# Side-chain swaps in a minibinder against a rhodanese domain protein

The target is a rhodanese domain protein from Eubacteriales.

Target sequence: MNEFRNINVNELEDIMDKINLIDIREKDEYELKSLKYTKNIPMHELLENYDDYLNTDEEYYLICETGRRSFITAAELADAGYRVINVSGGTSGYLGEKLN

Starting binder sequence: DSQEEAERLLAELKRLIEENKGTKDEAALDEIFRMAMKVLNIIQENPDISQELVEEAYRIIREWARRQ

Predicted starting complex, target first:
């Protein structure tokens, strides 16, 4: 059984620059509004090529617009053996100012 | 108690998934997602919840996620 955790986007404020935070939205969504300290890897690219992007030795936080796509992605990646955390609330729910 | 609440939430999640099997309705998918989050949160917050329930909850969530 491969479990994954959830954490709300607003709980990340003090650690955003210290974690592997992946924004899985499409490039145009990312360019319009995105959090600082993130890497954009669209969901389909990540799921098709996760061996190229991820290591099982590292922990990855997944964020999307509202948390649903990243929840689905986290479930699939955890099942594949990766250590992932879903970021609930997503970019839409972020209340801070650490925006690109 | 936490075990009973988790069992109730998981039963409701299973009902929502079945009632909306094959749906493309975004509101229904959001409702399922929100219930799945409630199940996962209670499991995360309560280490005393039985491993059997934890395993079933993750199985249900993963099976739903695969179909999306």
């Amino acid at each position: 059984m491969n479990e994954f955790r959830n954490i709300n986007v607003n709980e990340l404020e003090d650690i955003m620059d210290k974690i592997n935070l992946i924004d899985i939205r499409e490039k145009d969504e990312y360019e319009l509004k995105s959090l600082k300290y993130t890497k954009n890897i669209p969901m389909h690219e990540l799921l098709e090529n996760y061996d190229d992007y991820l290591n099982t030795d590292e922990e990855y936080y997944l964020i999307c617009e509202t948390g649903r796509r990243s929840f689905i992605t986290a479930a699939e990646l955890a099942d594949a053996g990766y250590r992932v955390i879903n970021v609930s609330g997503g970019t839409s729910g972020y209340l801070g100012e650490k925006l690109n | 108690d936490s075990q009973e609440e988790a069992e109730r939430l998981l039963a409701e999640l299973k009902r929502l998934i079945e009632e909306n099997k094959g749906t493309k309705d975004e509101a229904a998918l959001d409702e399922i997602f929100r219930m799945a989050m409630k199940v996962l949160n209670i499991i995360q917050e309560n280490p005393d919840i039985s491993q059997e329930l934890v395993e079933e909850a993750y199985r249900i969530i993963r099976e739903w996620a695969r179909r999306q």

All structures and outcomes here come from computation, not from experiment.

## The salt bridges and the middle of helix 2

Is any binding benefit predicted from the binder swaps E26->W and R66->N? None. The pair is a large liability. In the starting design, E26 on helix 2 forms a salt bridge with target R68, and R66 on helix 3 forms one with target D79. The mutant cannot be placed reliably on the target, so its contacts are unknown. Losing both charges is a plausible cause, though neither swap can be blamed alone. The starting sequence remains the working design.

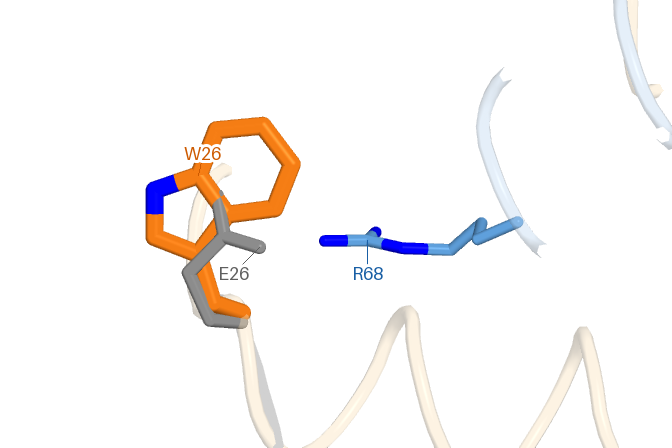
E26->W near target R68, overlaid on the earlier design's pose, with the old side chain gray, the new one orange and target residues blue. Only one of the repeated predictions is pictured each time, with dashes for its possible hydrogen bonds; some don't hold up in repeat predictions, and the text doesn't count them.

Would the M37->E mutant be expected to bind better or worse than the working design? Far better. Binder M37 rests against target N6 and F71. Glutamate keeps the F71 contact and adds a hydrogen bond to N6, while binder L40 now touches N6 and binder N41 hydrogen-bonds to it. This spot seems to suit a side chain with a polar tip and enough length to lie against the aromatic ring. The swap is carried forward.

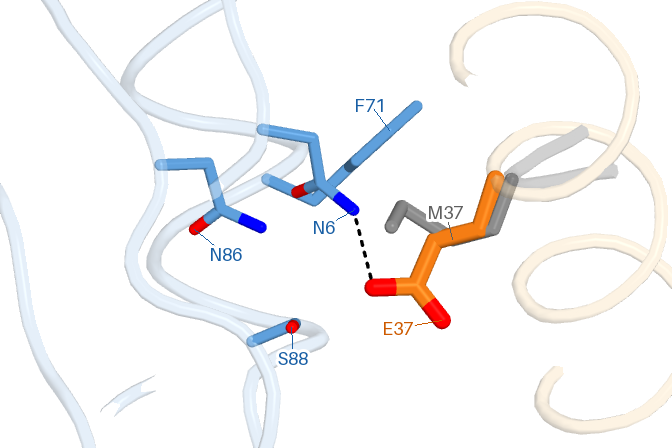
M37->E with target N6, F71, N86 and S88.

Is R66->K likely to hurt the interaction with the target? No, predicted binding stays about the same. The binder's arginine forms a salt bridge with target D79, whereas lysine only grazes target E76 and D79. This bridge therefore appears dispensable, perhaps because binder R62 also pairs with D79. The working design keeps R66.

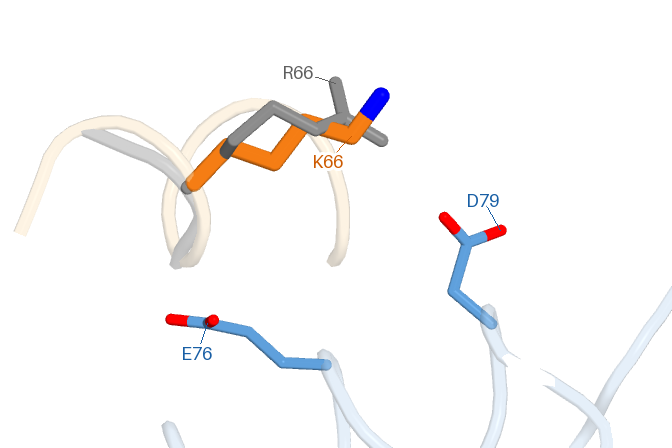
R66->K with target E76 and D79.

## Around the target's F4 and F71

For binding, is the mutant with E26->D and Y58->F an upgrade or a downgrade? A predicted upgrade. Binder D26 keeps the salt bridge with target R68 and adds a backbone hydrogen bond to it. Binder F58 still lies against target E3 and F4, but gives up the tyrosine's contact with target M1 and its hydrogen bond to the F4 backbone. The hydroxyl seems unnecessary, although the credit cannot be divided between the swaps. Both join the working design.

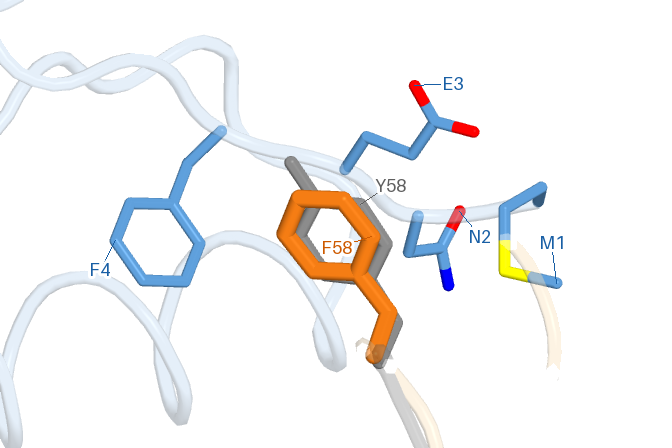
Y58->F with target M1, N2, E3 and F4.

What affinity change is expected from F33->Y with F58->V? A large decrease. Binder Y33 retains the contacts with target G67, R68 and F71 and adds a hydrogen bond to the G67 backbone. V58, however, loses the ring's hold on target E3 and F4, and binder L40 and Q44 no longer rest against target N6. Valine is probably too short for this site, though the tyrosine may share the blame. Neither swap is kept.

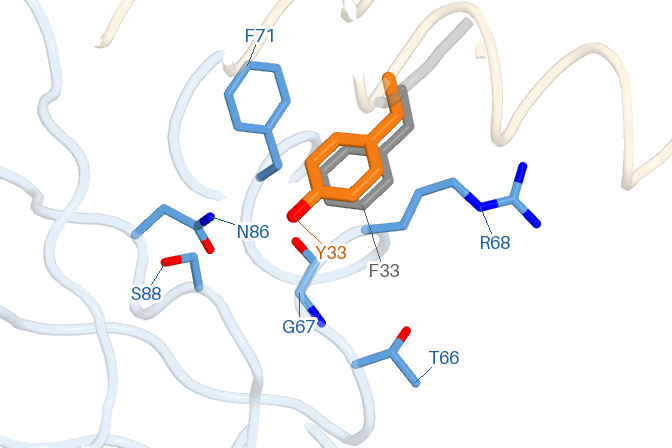
F33->Y with target T66, G67, R68 and F71.

Does the mutant with A36->G and L40->V bind more tightly than the working design? Yes, more tightly, as modelled. Binder A36 sits against target F71, which glycine hardly reaches. V40 keeps the leucine's contacts with target F4 and F71 and trades target N6 for R5.

The changes spread further. Binder L29 meets target R68, binder V54 meets target E3, binder E37 moves its hydrogen bond from target N6 to S88, and binder Q44 stops leaning on N6. Smaller side chains may let the helices settle differently against the target. Both swaps are carried forward, their separate effects unknown.

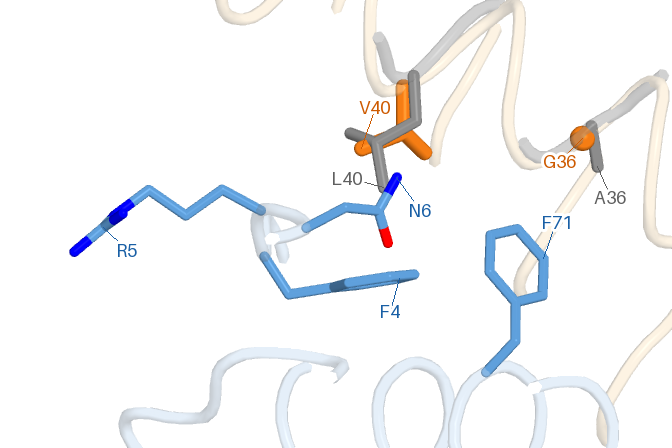
L40->V and A36->G with target F4, R5, N6 and F71.

## Target D79 and the aromatic patch

Does R66->K bring any binding benefit in this new setting? No benefit and no harm are predicted. This time the binder's lysine preserves the salt bridge with target D79. Since the result is similar whether or not lysine makes that bridge, the choice between these positive side chains seems to matter little. R66 stays.

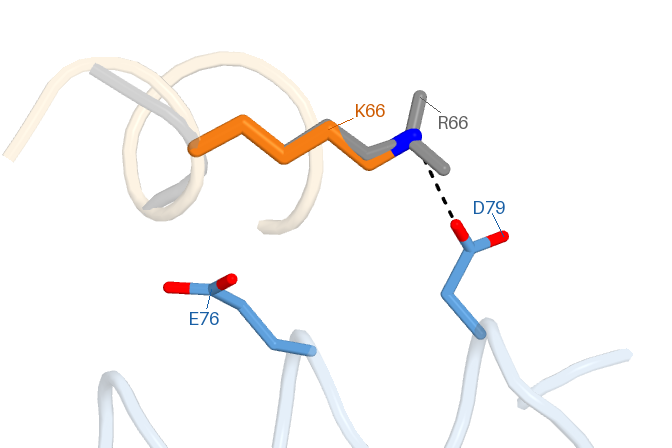
R66->K beside target E76 and D79.

Would the G36->M mutant bind better or worse than the working design? Worse, by prediction. Methionine presses against target F71, which glycine only brushes, and binder E37 returns its hydrogen bond from target S88 to N6. Binder L29 also loses target R68, and binder V40 loses target F4. Much of the previous rearrangement is undone, suggesting that bulk at position 36 props the helix out of its preferred seat. G36 stays.

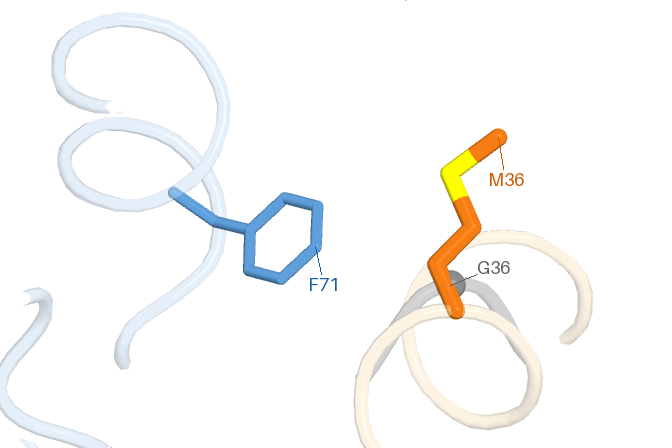
G36->M with target F71.

Are F58->L and R66->K together likely to hurt the interaction? Yes, they are predicted to hurt it badly. Binder L58 touches target E3 but loses F4, while K66 keeps the salt bridge with target D79 and lies against it. Elsewhere, binder R62 gains target A75 and binder L29 loses target R68. Because R66->K alone is neutral in this same design, the leucine is the likely cause, presumably through the missing contact between aromatic rings. The mutant is set aside.

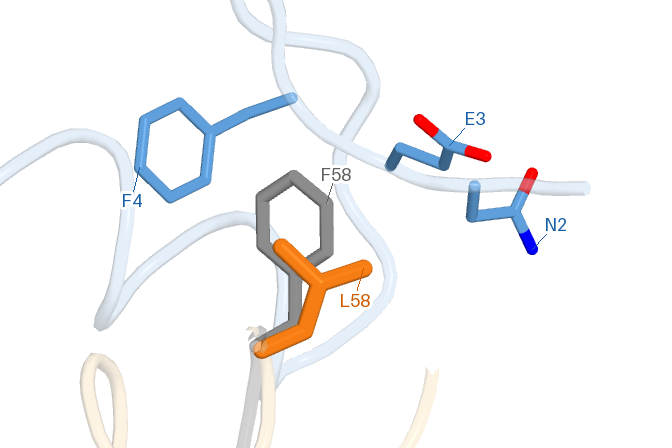
F58->L with target N2, E3 and F4.

Is the mutant with F33->D and F58->H an upgrade or a downgrade for binding? A steep predicted downgrade. Binder F33 normally covers target G67, R68 and F71, and binder F58 covers target E3 and F4. No dependable arrangement emerges for the mutant. Replacing hydrophobic rings with polar groups probably makes these surfaces costly to bury, even with the positive R68 near the aspartate. Both phenylalanines stay.

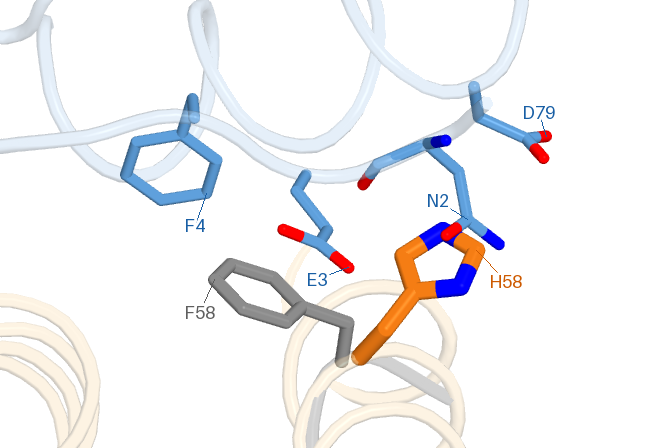
F58->H overlaid on the earlier design's pose, with target N2, E3, F4 and D79.

## Around the target's R68

What is the expected affinity change for D26->E? None to speak of. Either acid on the binder makes the salt bridge and the backbone hydrogen bond with target R68, so the extra length seems unimportant. This reversal also suggests that Y58->F supplied the earlier gain when it was paired with E26->D. The working design keeps D26.

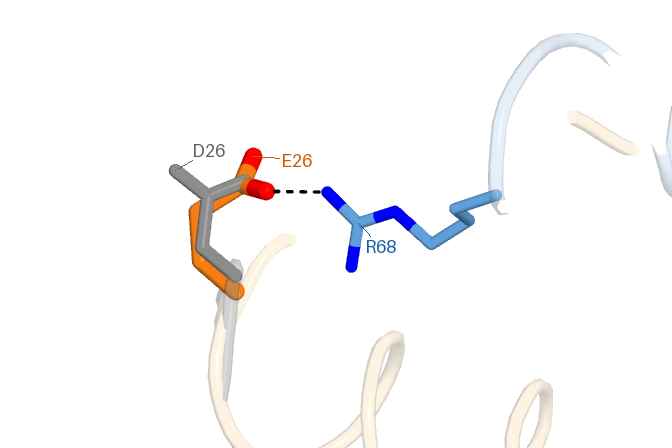
D26->E with target R68.

Does the mutant with D30->E and F58->L bind more tightly than the working design? No, it is computed to bind much less tightly. Binder E30 preserves the aspartate's salt bridge with target R68. L58 again keeps target E3 but loses F4, and binder L29 again parts from R68. The repeated pattern points to the leucine, though D30->E is not tested alone. Neither swap is adopted.

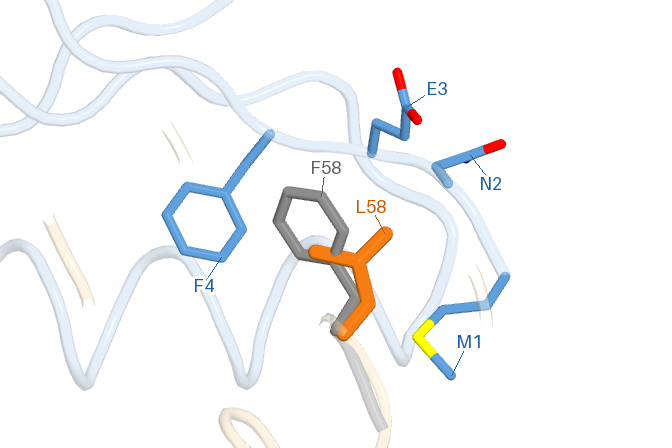
F58->L with target M1, N2, E3 and F4.

Is there any binding benefit from L29->A with R34->H? The prediction shows neither benefit nor harm. Binder A29 still touches target R68, as leucine does. Binder R34 only skims target T66, and histidine makes no lasting contact. Neither long side chain appears essential, which also suggests that the lost L29 contact in earlier mutants is more a symptom than a cause. The working design is unchanged.

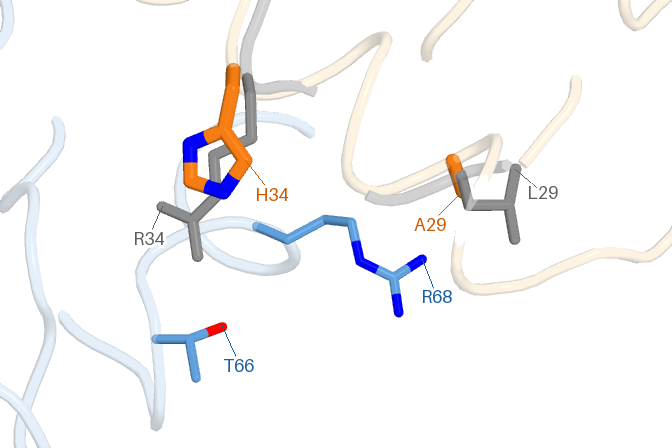
L29->A and R34->H with target T66 and R68.

## The edge near target N6 and the face of helix 3

Would the E37->S mutant bind better or worse than the working design? It is predicted to bind worse. Binder E37 lies along target F71 and hydrogen-bonds to target S88. Serine loses both and hydrogen-bonds to target N6 instead, including through the backbone. Polarity alone therefore seems insufficient, and glutamate's advantage probably lies in combining a hydrogen bond with contact against the ring. E37 stays.

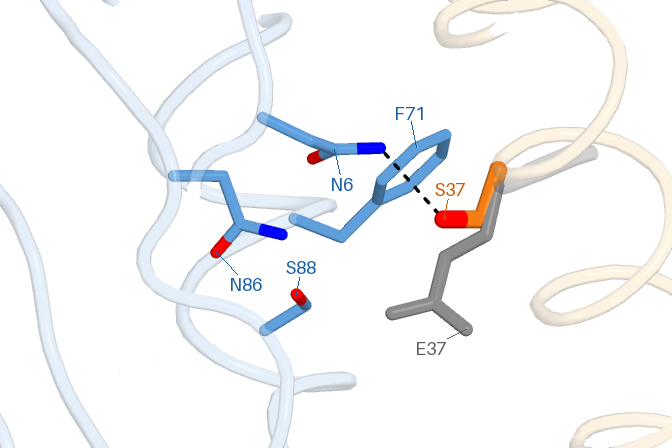
E37->S with target N6, F71, N86 and S88.

Is pairing I61->W with R62->H likely to hurt the interaction? Yes, severely, according to the prediction. Binder I61 fits against target F4 and F71, and binder R62 lies against target D79 in a salt bridge. The mutant's placement is too uncertain to reveal new contacts. Tryptophan may crowd the aromatic patch, and the shorter, mostly neutral histidine is a poor substitute for arginine, so either could be responsible. Neither is kept.

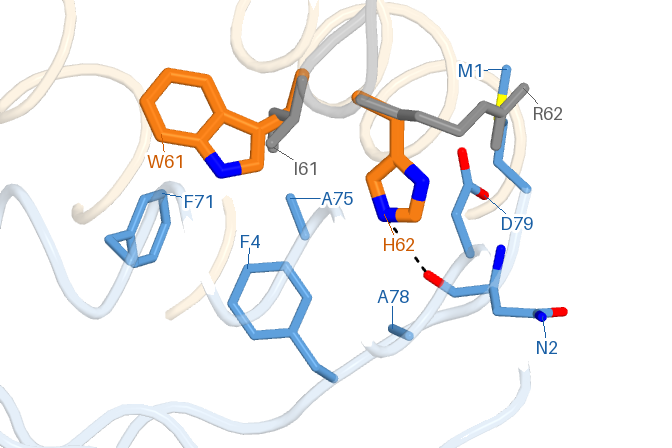
R62->H and I61->W with target F4, F71, A75 and D79.

For binding, is the mutant with Q44->H and V54->N an upgrade or a downgrade? Neither; it is modelled as a sideways move. Binder H44 keeps the contact with target R5 but loses glutamine's hydrogen bond to the backbone of target N6. Binder N54 replaces valine's nonpolar contact with target E3 by a hydrogen bond. The effects may cancel, or both positions may simply be tolerant. Q44 and V54 remain.

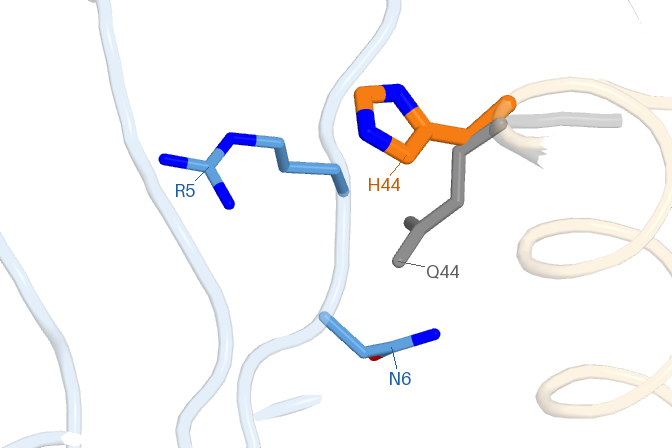
Q44->H with target R5 and N6.

What affinity change is expected from E37->P with Q44->K? A large decrease. In the working design, E37 engages target F71 and S88, while Q44 engages target R5 and N6. The mutant yields no trustworthy complex, so contacts cannot explain the result. Proline probably distorts helix 2 because it cannot donate a backbone hydrogen bond, and lysine may be repelled by R5. Both swaps are dropped.

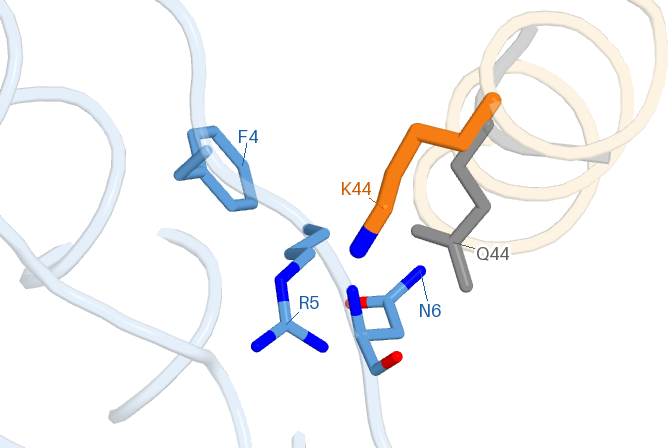
Q44->K overlaid on the earlier design's pose, with target F4, R5 and N6.

Does the mutant with N41->F and I61->Y bind more tightly than the working design? No, far less tightly, by prediction. Binder N41 hydrogen-bonds to target N6, which a phenylalanine side chain cannot do, and binder I61 nestles against target F4 and F71. How the mutant would sit is unresolved. Both mutants with a large aromatic residue at position 61 fare poorly, which fits crowding, but each carries another swap as well. The working design stands.

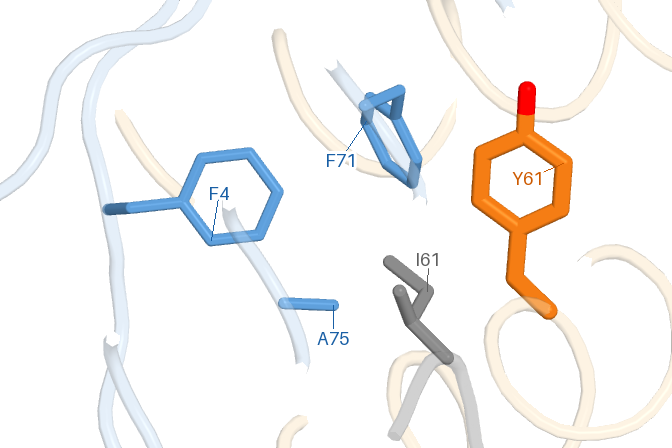
I61->Y with target F4, F71 and A75.

## The whole interface

The best design overall carries E26->D, A36->G, M37->E, L40->V and Y58->F. It is predicted to bind far better than the start, and its interface is modelled with confidence.

Final binder sequence: DSQEEAERLLAELKRLIEENKGTKDDAALDEIFRMGEKVVNIIQENPDISQELVEEAFRIIREWARRQ

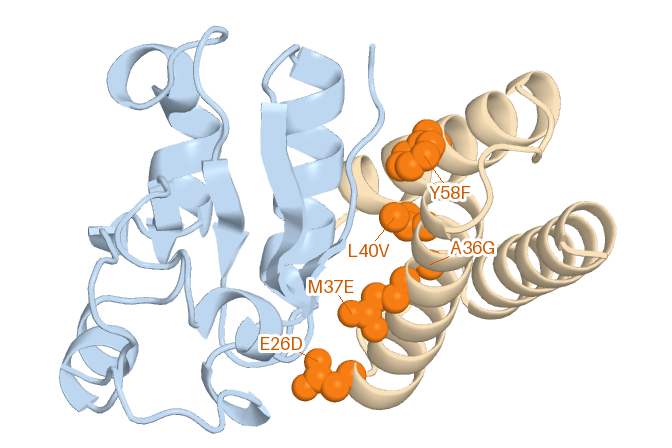
The whole final complex, with the target pale blue, the binder pale orange and the side chains that differ from the start shown as orange spheres.

The predictions favor a closely fitted hydrophobic centre, with binder F33, V40, F58 and I61 covering target F4 and F71, and binder W64, A65 and Q68 extending the surface over target I72. Phenylalanine is the preferred residue among those tried at binder position 58, and the small pair G36 and V40 does better than alanine and leucine. The clearest single gain is glutamate at binder position 37, which can touch target F71 while hydrogen-bonding nearby.

Around that centre, the favored design places acidic binder residues 26 and 30 opposite target R68, basic residues 62 and 66 opposite target D79, and polar residues 41 and 44 beside target N6. Either acid serves at binder position 26, arginine or lysine serves at 66, and positions 29, 34, 44 and 54 tolerate the paired swaps to alanine, histidine, histidine and asparagine, respectively.

The predictions argue against bulk at binder position 36, serine at 37 and aliphatic residues at 58. Less certainly, since the evidence comes from paired swaps, they also disfavor aspartate at 33, proline at 37, large aromatic rings at 61, and removing the charges at 26 and 66 together.